Reading a Binder Interface Around a Tryptophan

A tryptophan helps define this site: its ring brings both bulk and a polar NH, so a partner can pack against it or hydrogen-bond to it. It belongs to a DUF4158 domain-containing protein from an unclassified Dyadobacter, and around it lie other aromatic residues, greasy side chains and a few charges. The binder is a small protein of three helices, the second and third of which face the target. Everything here, structures and binding effects alike, comes from computer modelling, not from the bench.

Target sequence: MPRKNYLNSEARQKFDYPPVLTPEQKLIFLNTPQWATEYVKTLQTPSNKVGFLLQVGYFRIVSRFFVSSRFHQNDVDFVSERISLDVNAVQMNEYEGRTTLRHREDILGYFG
Starting binder sequence: QEEEASESEKAKVAALKKELEEIKKELEKQKSPRAKDLAEQIKVVMKSNSYSLLAEALKFLKKKVAEMKAQ

This is the structural model for those sequences.
């Protein structure tokens, strides 16, 4: 098997988890992009709104999606507060399954 | 508060904003949704006078623009 990693096996484990963001990176990437504003309004629950925005944010950085159980809680809280949602109303265990796959498809459809 | 440090930071911020504006103008010439998203991110960060925010944005955008040109 060809090896393309410039880092050891610990760096490969980072493939399965979202990047750890600096405060500046959260401000840059975990906002509501203008193109997604109407889409976010259509989402029924706080958890779906926040989960979608985290999918967008992580995709903007690394062009990959992650399972919601691996989202960093500080990022979940950051997005919740930024869009004026009660952090206690947002639970990523409610953002899973078919909905997450539809969101990934729609994000890919936007970016091409 | 150090007025001299504030003036030096203001000069550095202005230089970062000039670089970001040049990149934004180049991105606005492109039609791709990715270029539009990057230009919108620049618009958002340009509202700030934070050196660290602008520097981080510039670093990322240079990397992404280079990746787009390699495609």
């Amino acid at each position: 098997m060809p090896r393309k990693n410039y880092l050891n096996s610990e760096a490969r484990q980072k493939f399965d988890y979202p990047p750890v963001l600096t405060p500046e990176q959260k401000l840059i990437f975990l906002n509501t992009p203008q193109w997604a504003t109407e889409y976010v309004k259509t989402l029924q629950t706080p958890s779906n709104k926040v989960g979608f925005l985290l999918q967008v944010g992580y995709f903007r950085i690394v062009s990959r999606f992650f399972v919601s159980s691996r989202f960093h809680q500080n990022d979940v809280d950051f997005v919740s507060e930024r869009i004026s949602l009660d952090v206690n109303a947002v639970q990523m265990n409610e953002y899973e399954g078919r909905t997450t796959l539809r969101h990934r498809e729609d994000i890919l459809g936007y970016f091409g | 508060q150090e007025e001299e440090a504030s003036e030096s930071e203001k000069a550095k911020v202005a230089a970062l904003k000039k670089e970001l504006e040049e990149i934004k103008k180049e991105l606005e010439k492109q039609k791709s949704p990715r270029a539009k998203d990057l230009a919108e991110q620049i618009k958002v960060v340009m509202k700030s006078n934070s050196y660290s925010l602008l520097a981080e944005a510039l670093k990322f955008l240079k990397k992404k623009v280079a990746e787009m040109k390699a495609q």

In the starting model, the binder's Asp37 hydrogen-bonds to the target's Trp35 and forms a salt bridge with its Arg60. Leu53 and Phe60, on the third helix, pack against the target's Leu27, Ile28 and Phe29. Each design below changes the template, meaning the best version so far.

What happens with asparagine in place of Pro33, on the binder's second helix?

Result: The design is expected to be a stronger binder, and it becomes the template. Pro33 only packs against the target's Tyr110. Asn33 keeps that packing and adds a hydrogen bond to the Tyr110 backbone, which probably helps, since proline's side chain has no polar group to offer.

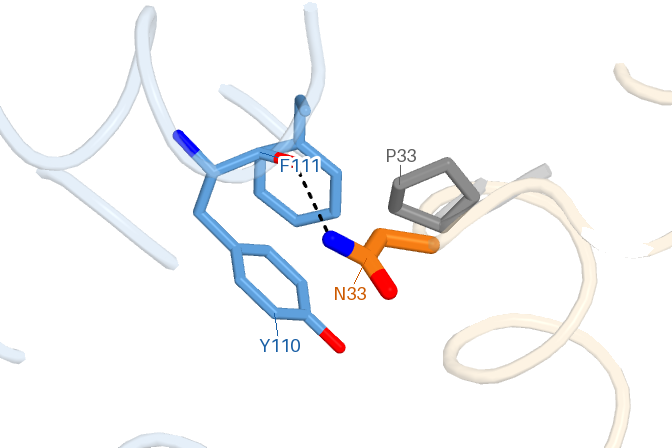
Asparagine in place of Pro33, with the old side chain in gray, the new one in orange and the target's Tyr110 and Phe111 in blue. Dashes in these pictures mark polar contacts in a single prediction; the text counts only contacts that most of the models share.

What if proline returns in place of Asn33, together with tryptophan in place of Phe60 on the third helix?

Result: The modelled interaction gets much weaker, so the template stays. Pro33 loses the hydrogen bond to the target's Tyr110 backbone. Trp60 still packs on the target's Phe29 and Ile61, but the binder's Gln41 no longer packs on Phe29. The drop looks larger than the proline alone would explain, so the bulkier ring may also fit poorly.

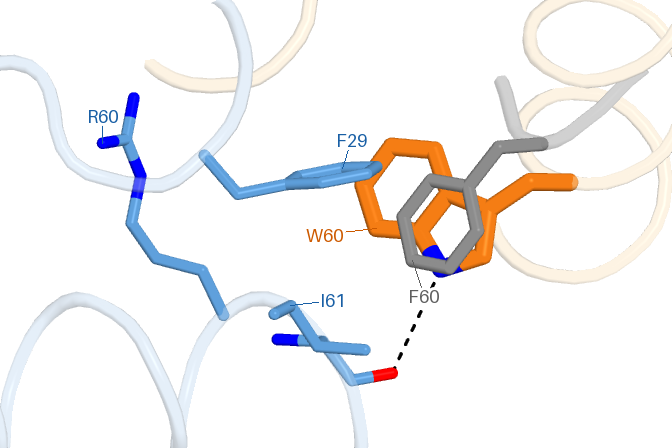
Tryptophan in place of Phe60, near the target's Phe29, Arg60 and Ile61.

How does the third helix take histidine in place of Phe60 and proline in place of Lys64?

Result: This design is predicted to bind far more weakly, and the template is kept. Phe60 had packed on the target's Phe29 and Ile61, while Lys64 had hydrogen-bonded to the Ile61 backbone. The model cannot settle either new side chain against the target. Proline tends to disrupt helices, which may contribute, but the two mutations cannot be separated.

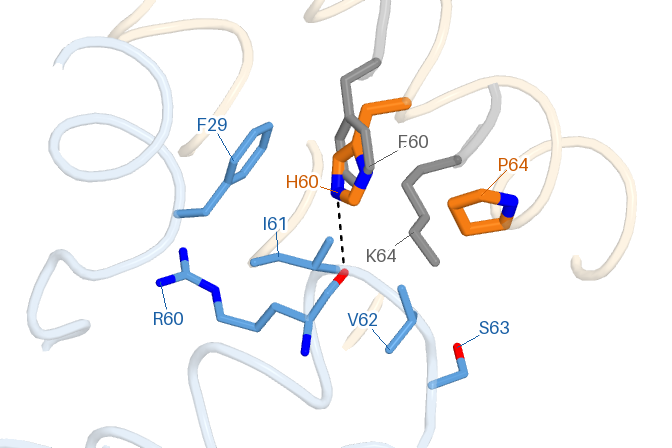
Histidine in place of Phe60 and proline in place of Lys64, with the target's Phe29, Arg60, Ile61, Val62 and Ser63.

Further up the same helix, what do lysine in place of Ser52 and threonine in place of Glu56 do together?

Result: A stronger binder is expected, and both mutations enter the template. Ser52 hydrogen-bonded to the target's Glu24; Lys52 forms a salt bridge with it. Glu56 bonded to the target's Gln25 but sat close to Glu24, a like charge. Thr56 packs on Glu24 and Ile28 instead. A better charge match around Glu24 is the likely reason, though the pair was tested only together.

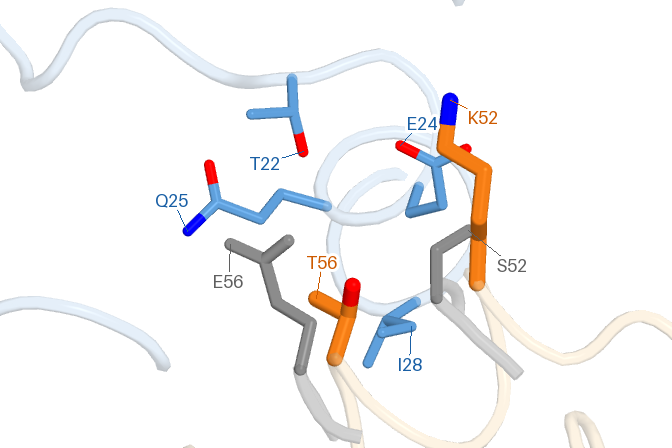
Lysine in place of Ser52 and threonine in place of Glu56, around the target's Thr22, Glu24, Gln25 and Ile28.

Can neighbouring histidines, in place of Asn33 and Arg34, serve the second helix?

Result: The modelled interaction becomes much weaker, and the template does not change. The contacts do not show why: His33 keeps both the packing on the target's Tyr110 and the hydrogen bond to its backbone, and His34 packs on Phe111 as Arg34 did.

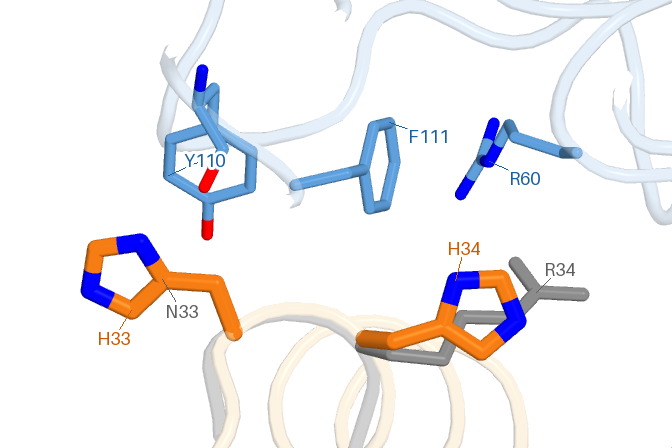
Histidines in place of Asn33 and Arg34, beside the target's Arg60, Tyr110 and Phe111.

What about two greasy side chains, isoleucine in place of Arg34 and leucine in place of Lys36?

Result: Binding is predicted to be far weaker, so neither mutation is kept. Ile34 still packs on the target's Phe111, and residue 36 has no steady target contact before or after. The binder's Gln41 loses its hydrogen bond to the Ile28 backbone, but whether that drives the drop is unclear.

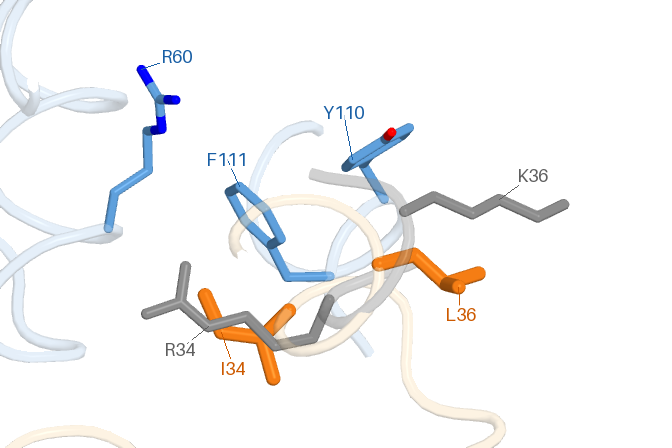
Isoleucine in place of Arg34 and leucine in place of Lys36, near the target's Arg60, Tyr110 and Phe111.

And valine in place of Arg34, paired with methionine in place of Gln41?

Result: This design is expected to be a stronger binder and becomes the template. Val34 still packs on the target's Phe111. Gln41 gives up its hydrogen bond to the Ile28 backbone, but Met41 packs on Ile28, Phe29 and Arg60. A greasy side chain plausibly suits the first two, though the pair shares the credit. The gain comes even as the salt bridge from Lys52 to Glu24 drops out of the model.

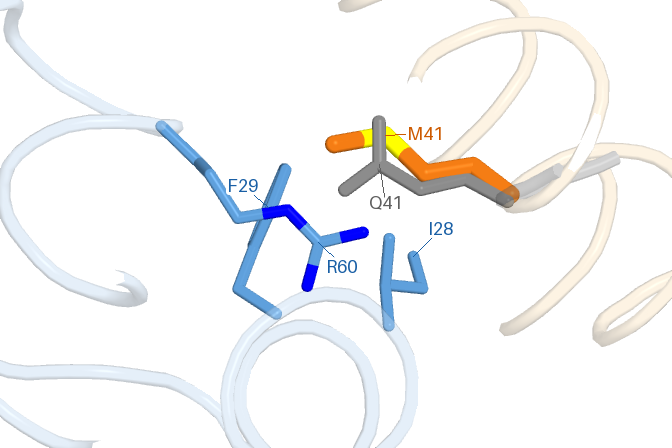
Methionine in place of Gln41, against the target's Ile28, Phe29 and Arg60.

Does it matter if lysine stands in place of Glu28, on the first helix, and isoleucine in place of Leu53, on the third?

Result: The predicted binding is about the same, and the template stays. Residue 28 has no steady target contact in either form. Ile53 packs on the target's Glu24, Leu27 and Ile28 just as Leu53 did, as might be expected of two greasy side chains of equal size.

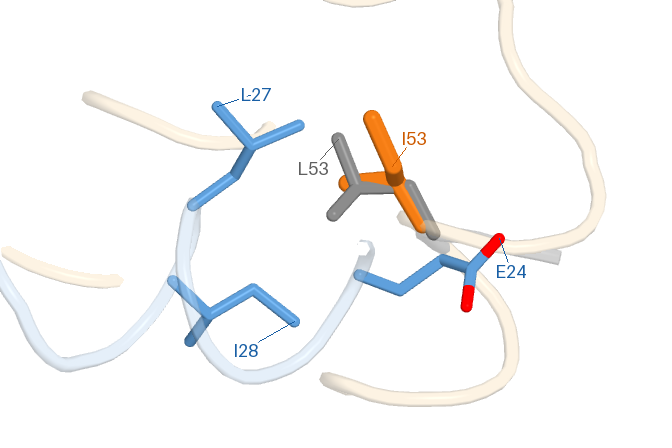
Isoleucine in place of Leu53, with the target's Glu24, Leu27 and Ile28.

How much depends on the length of an acid, with aspartate in place of Glu40 on the second helix?

Result: Almost nothing changes in the predicted strength, and the template is retained. Glu40 packs on the target's Pro33 and Gln34 and hydrogen-bonds to the Gln34 backbone; the shorter Asp40 only grazes Gln34. Elsewhere, the Lys52 salt bridge to Glu24 returns and Ala57 meets Ile28, while Phe60 loses Ile61. The gains may offset the losses.

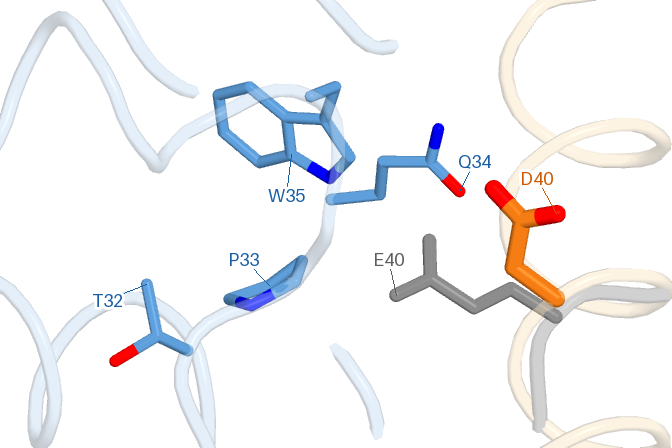
Aspartate in place of Glu40, near the target's Thr32, Pro33, Gln34 and Trp35.

What follows from asparagine in place of Val44, combined with isoleucine in place of Leu53?

Result: The design comes out level with the template, which stays. Val44 has only marginal contact with the target's Leu27 and Asn31, and Asn44 keeps just a trace of the latter. Ile53 holds Glu24 and Ile28 but loses Leu27. These are small shifts, consistent with a small effect.

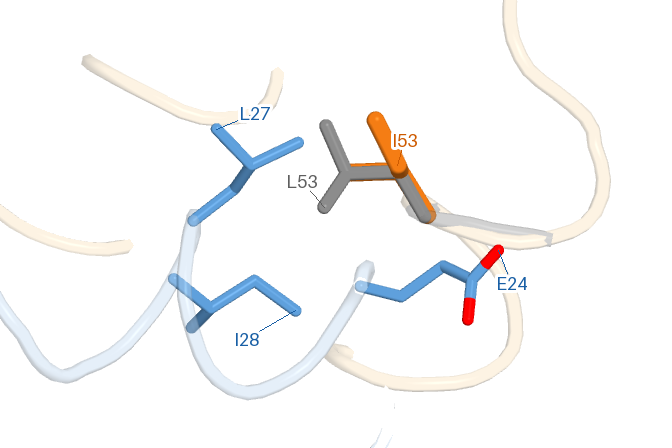
Isoleucine in place of Leu53, in the version that also carries Asn44, with the target's Glu24, Leu27 and Ile28.

On the first helix, is the charge at Lys25 needed, or will alanine do in its place?

Result: Predicted binding hardly moves, and the template is unchanged. Neither side chain makes steady contact with the target, so there is little here for the mutation to disturb.

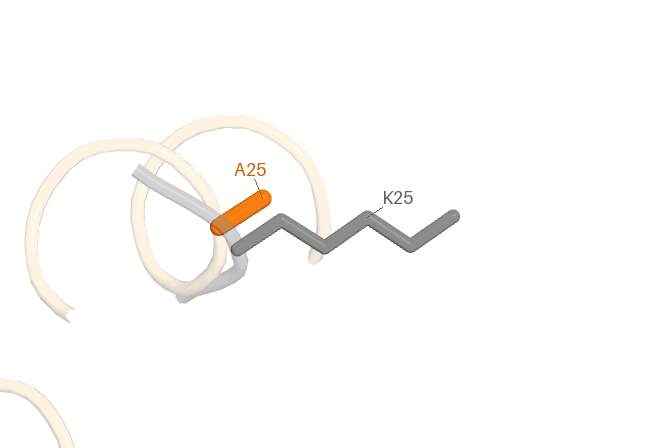
Alanine in place of Lys25, with no target residue close enough to be drawn.

What if leucine takes the place of Asn33, alone this time?

Result: The modelled interaction gets far weaker, and Asn33 stays in the template. Leu33 still packs on the target's Tyr110 but cannot hydrogen-bond to its backbone, and the binder's Phe60 also loses its packing on Ile61. The missing hydrogen bond is a likely cause, since a greasy side chain cannot replace it.

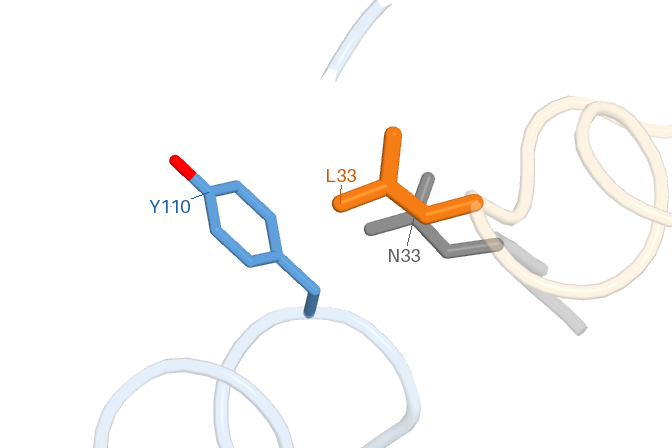
Leucine in place of Asn33, beside the target's Tyr110.

Would a larger side chain, valine in place of Ala39, alter the second helix's performance?

Result: It is expected to bind about as well as the template, which is kept. Residue 39 has no steady target contact with either side chain, so the added bulk appears to be accommodated without consequence.

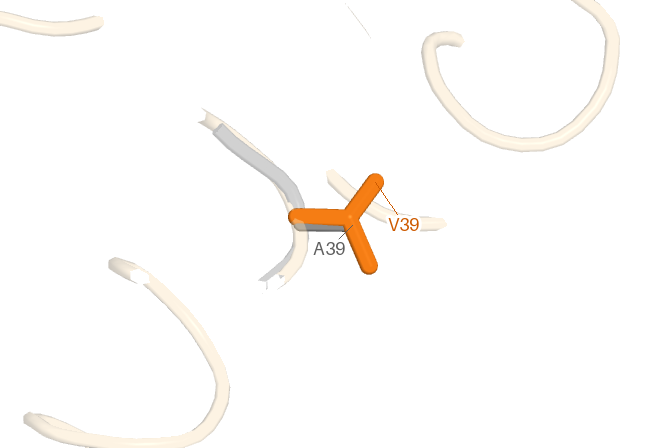
Valine in place of Ala39, with no target residue close enough to be drawn.

What does a charge reversal do, with glutamate in place of Lys43, alongside isoleucine in place of Leu53?

Result: The prediction is again close to level, and the template holds. Residue 43 makes no steady target contact as lysine or glutamate, and Ile53 preserves Leu53's packing on the target's Glu24, Leu27 and Ile28.

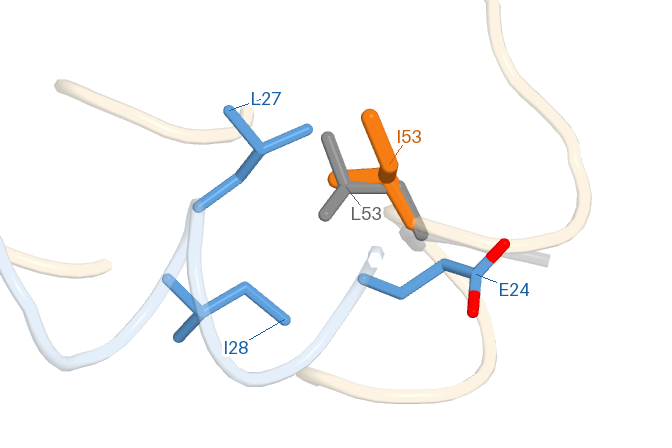
Isoleucine in place of Leu53, in the version that also carries Glu43, with the target's Glu24, Leu27 and Ile28.

Now glutamate in place of Lys43 is joined by glutamine in place of Lys64: what changes?

Result: A much weaker binder is expected, so the template stays. Glu43 made little difference beside Ile53, which points suspicion at Gln64. Yet Lys64 has only slight contact with the target's Ser63 in the template, and Gln64 has none, so the contacts do not account for so large a drop.

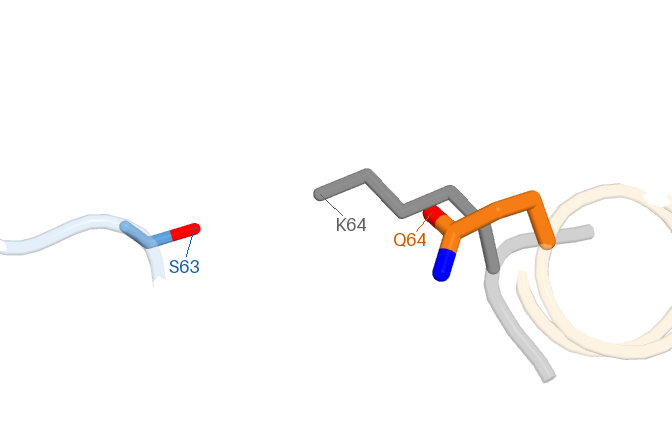
Glutamine in place of Lys64, near the target's Ser63.

How do methionine in place of Leu53 and isoleucine in place of Phe60 work as a pair?

Result: Predicted binding falls sharply, and neither is carried forward. Met53 keeps Leu53's contacts with the target's Glu24, Leu27 and Ile28. Ile60 packs on Phe29 and Gln25 but no longer on Ile61, and Thr56 loses Ile28. Losing the aromatic ring at 60 may be the cost, even though Lys52 and Lys64 gain polar contacts.

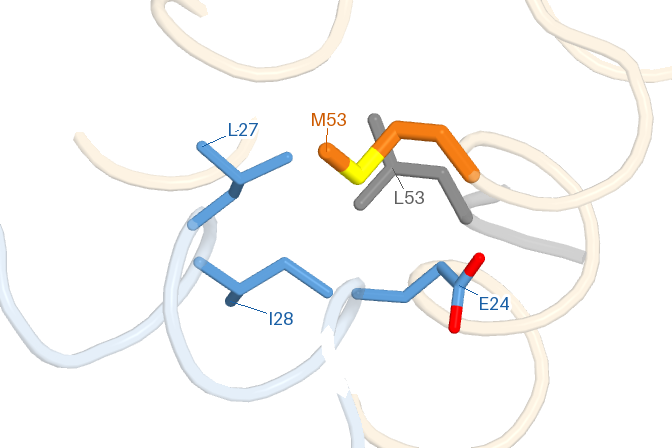
Methionine in place of Leu53, with the target's Glu24, Leu27 and Ile28.

Back on the first helix, what does removing a charge do, with glutamine in place of Glu19?

Result: The design is predicted to match the template closely, and the template remains. Residue 19 has no steady contact with the target either way, so losing its negative charge leaves the modelled interface alone.

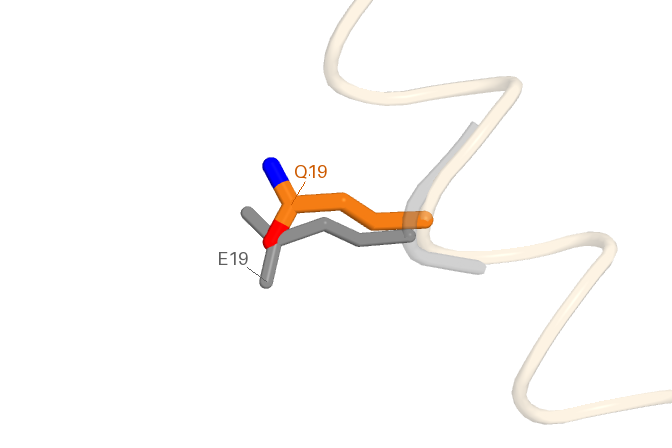
Glutamine in place of Glu19, with no target residue close enough to be drawn.

What of leucine in place of Met46, on the second helix, with proline in place of Tyr51, on the third?

Result: Little changes in the modelled interaction, and the template stands. Neither position makes steady target contact before or after. Lys52 regains its salt bridge with the target's Glu24, but with no clear gain in predicted strength.

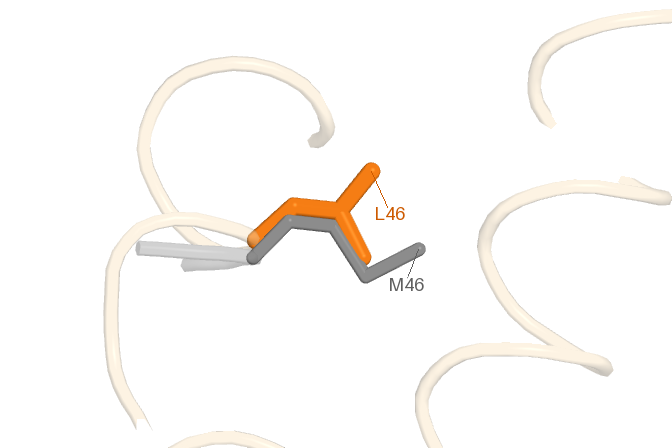
Leucine in place of Met46, with no target residue close enough to be drawn.

The best design overall is therefore the one carrying Asn33, Val34, Met41, Lys52 and Thr56. It is predicted to bind far more strongly than the starting binder.

Final binder sequence: QEEEASESEKAKVAALKKELEEIKKELEKQKSNVAKDLAEMIKVVMKSNSYKLLATALKFLKKKVAEMKAQ

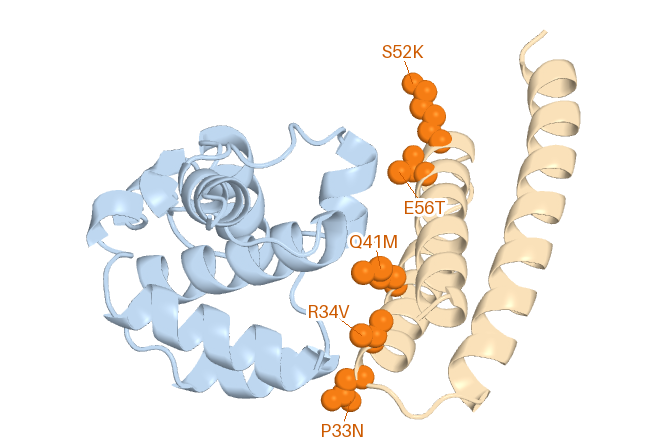
The whole final complex, with the target in pale blue, the binder in pale orange, and the side chains that differ from the start as orange spheres.

What does this target want from a binder? The predictions favor a second helix with a small polar side chain at 33, where asparagine packs on the target's Tyr110 and hydrogen-bonds to its backbone. Proline and leucine lack that bond and do worse. Histidine keeps it, yet fails alongside His34, so the bond alone is no guarantee. At 34, valine against Phe111 works when paired with Met41, whose greasy side chain suits Ile28 and Phe29. Asp37, never varied, links Trp35 and Arg60 and seems sensible to keep.

On the third helix, the predictions favor a greasy residue at 53, where leucine and isoleucine look interchangeable, and phenylalanine at 60. Every design replacing Phe60 does much worse, though always with a second mutation. Near Glu24, lysine at 52 and uncharged threonine at 56 are favored as a pair, and a negative charge close by is best avoided. Lys64 is also safer kept, though its role is unclear. Positions without steady target contact are mostly forgiving, and Glu40 tolerates shortening despite its contacts.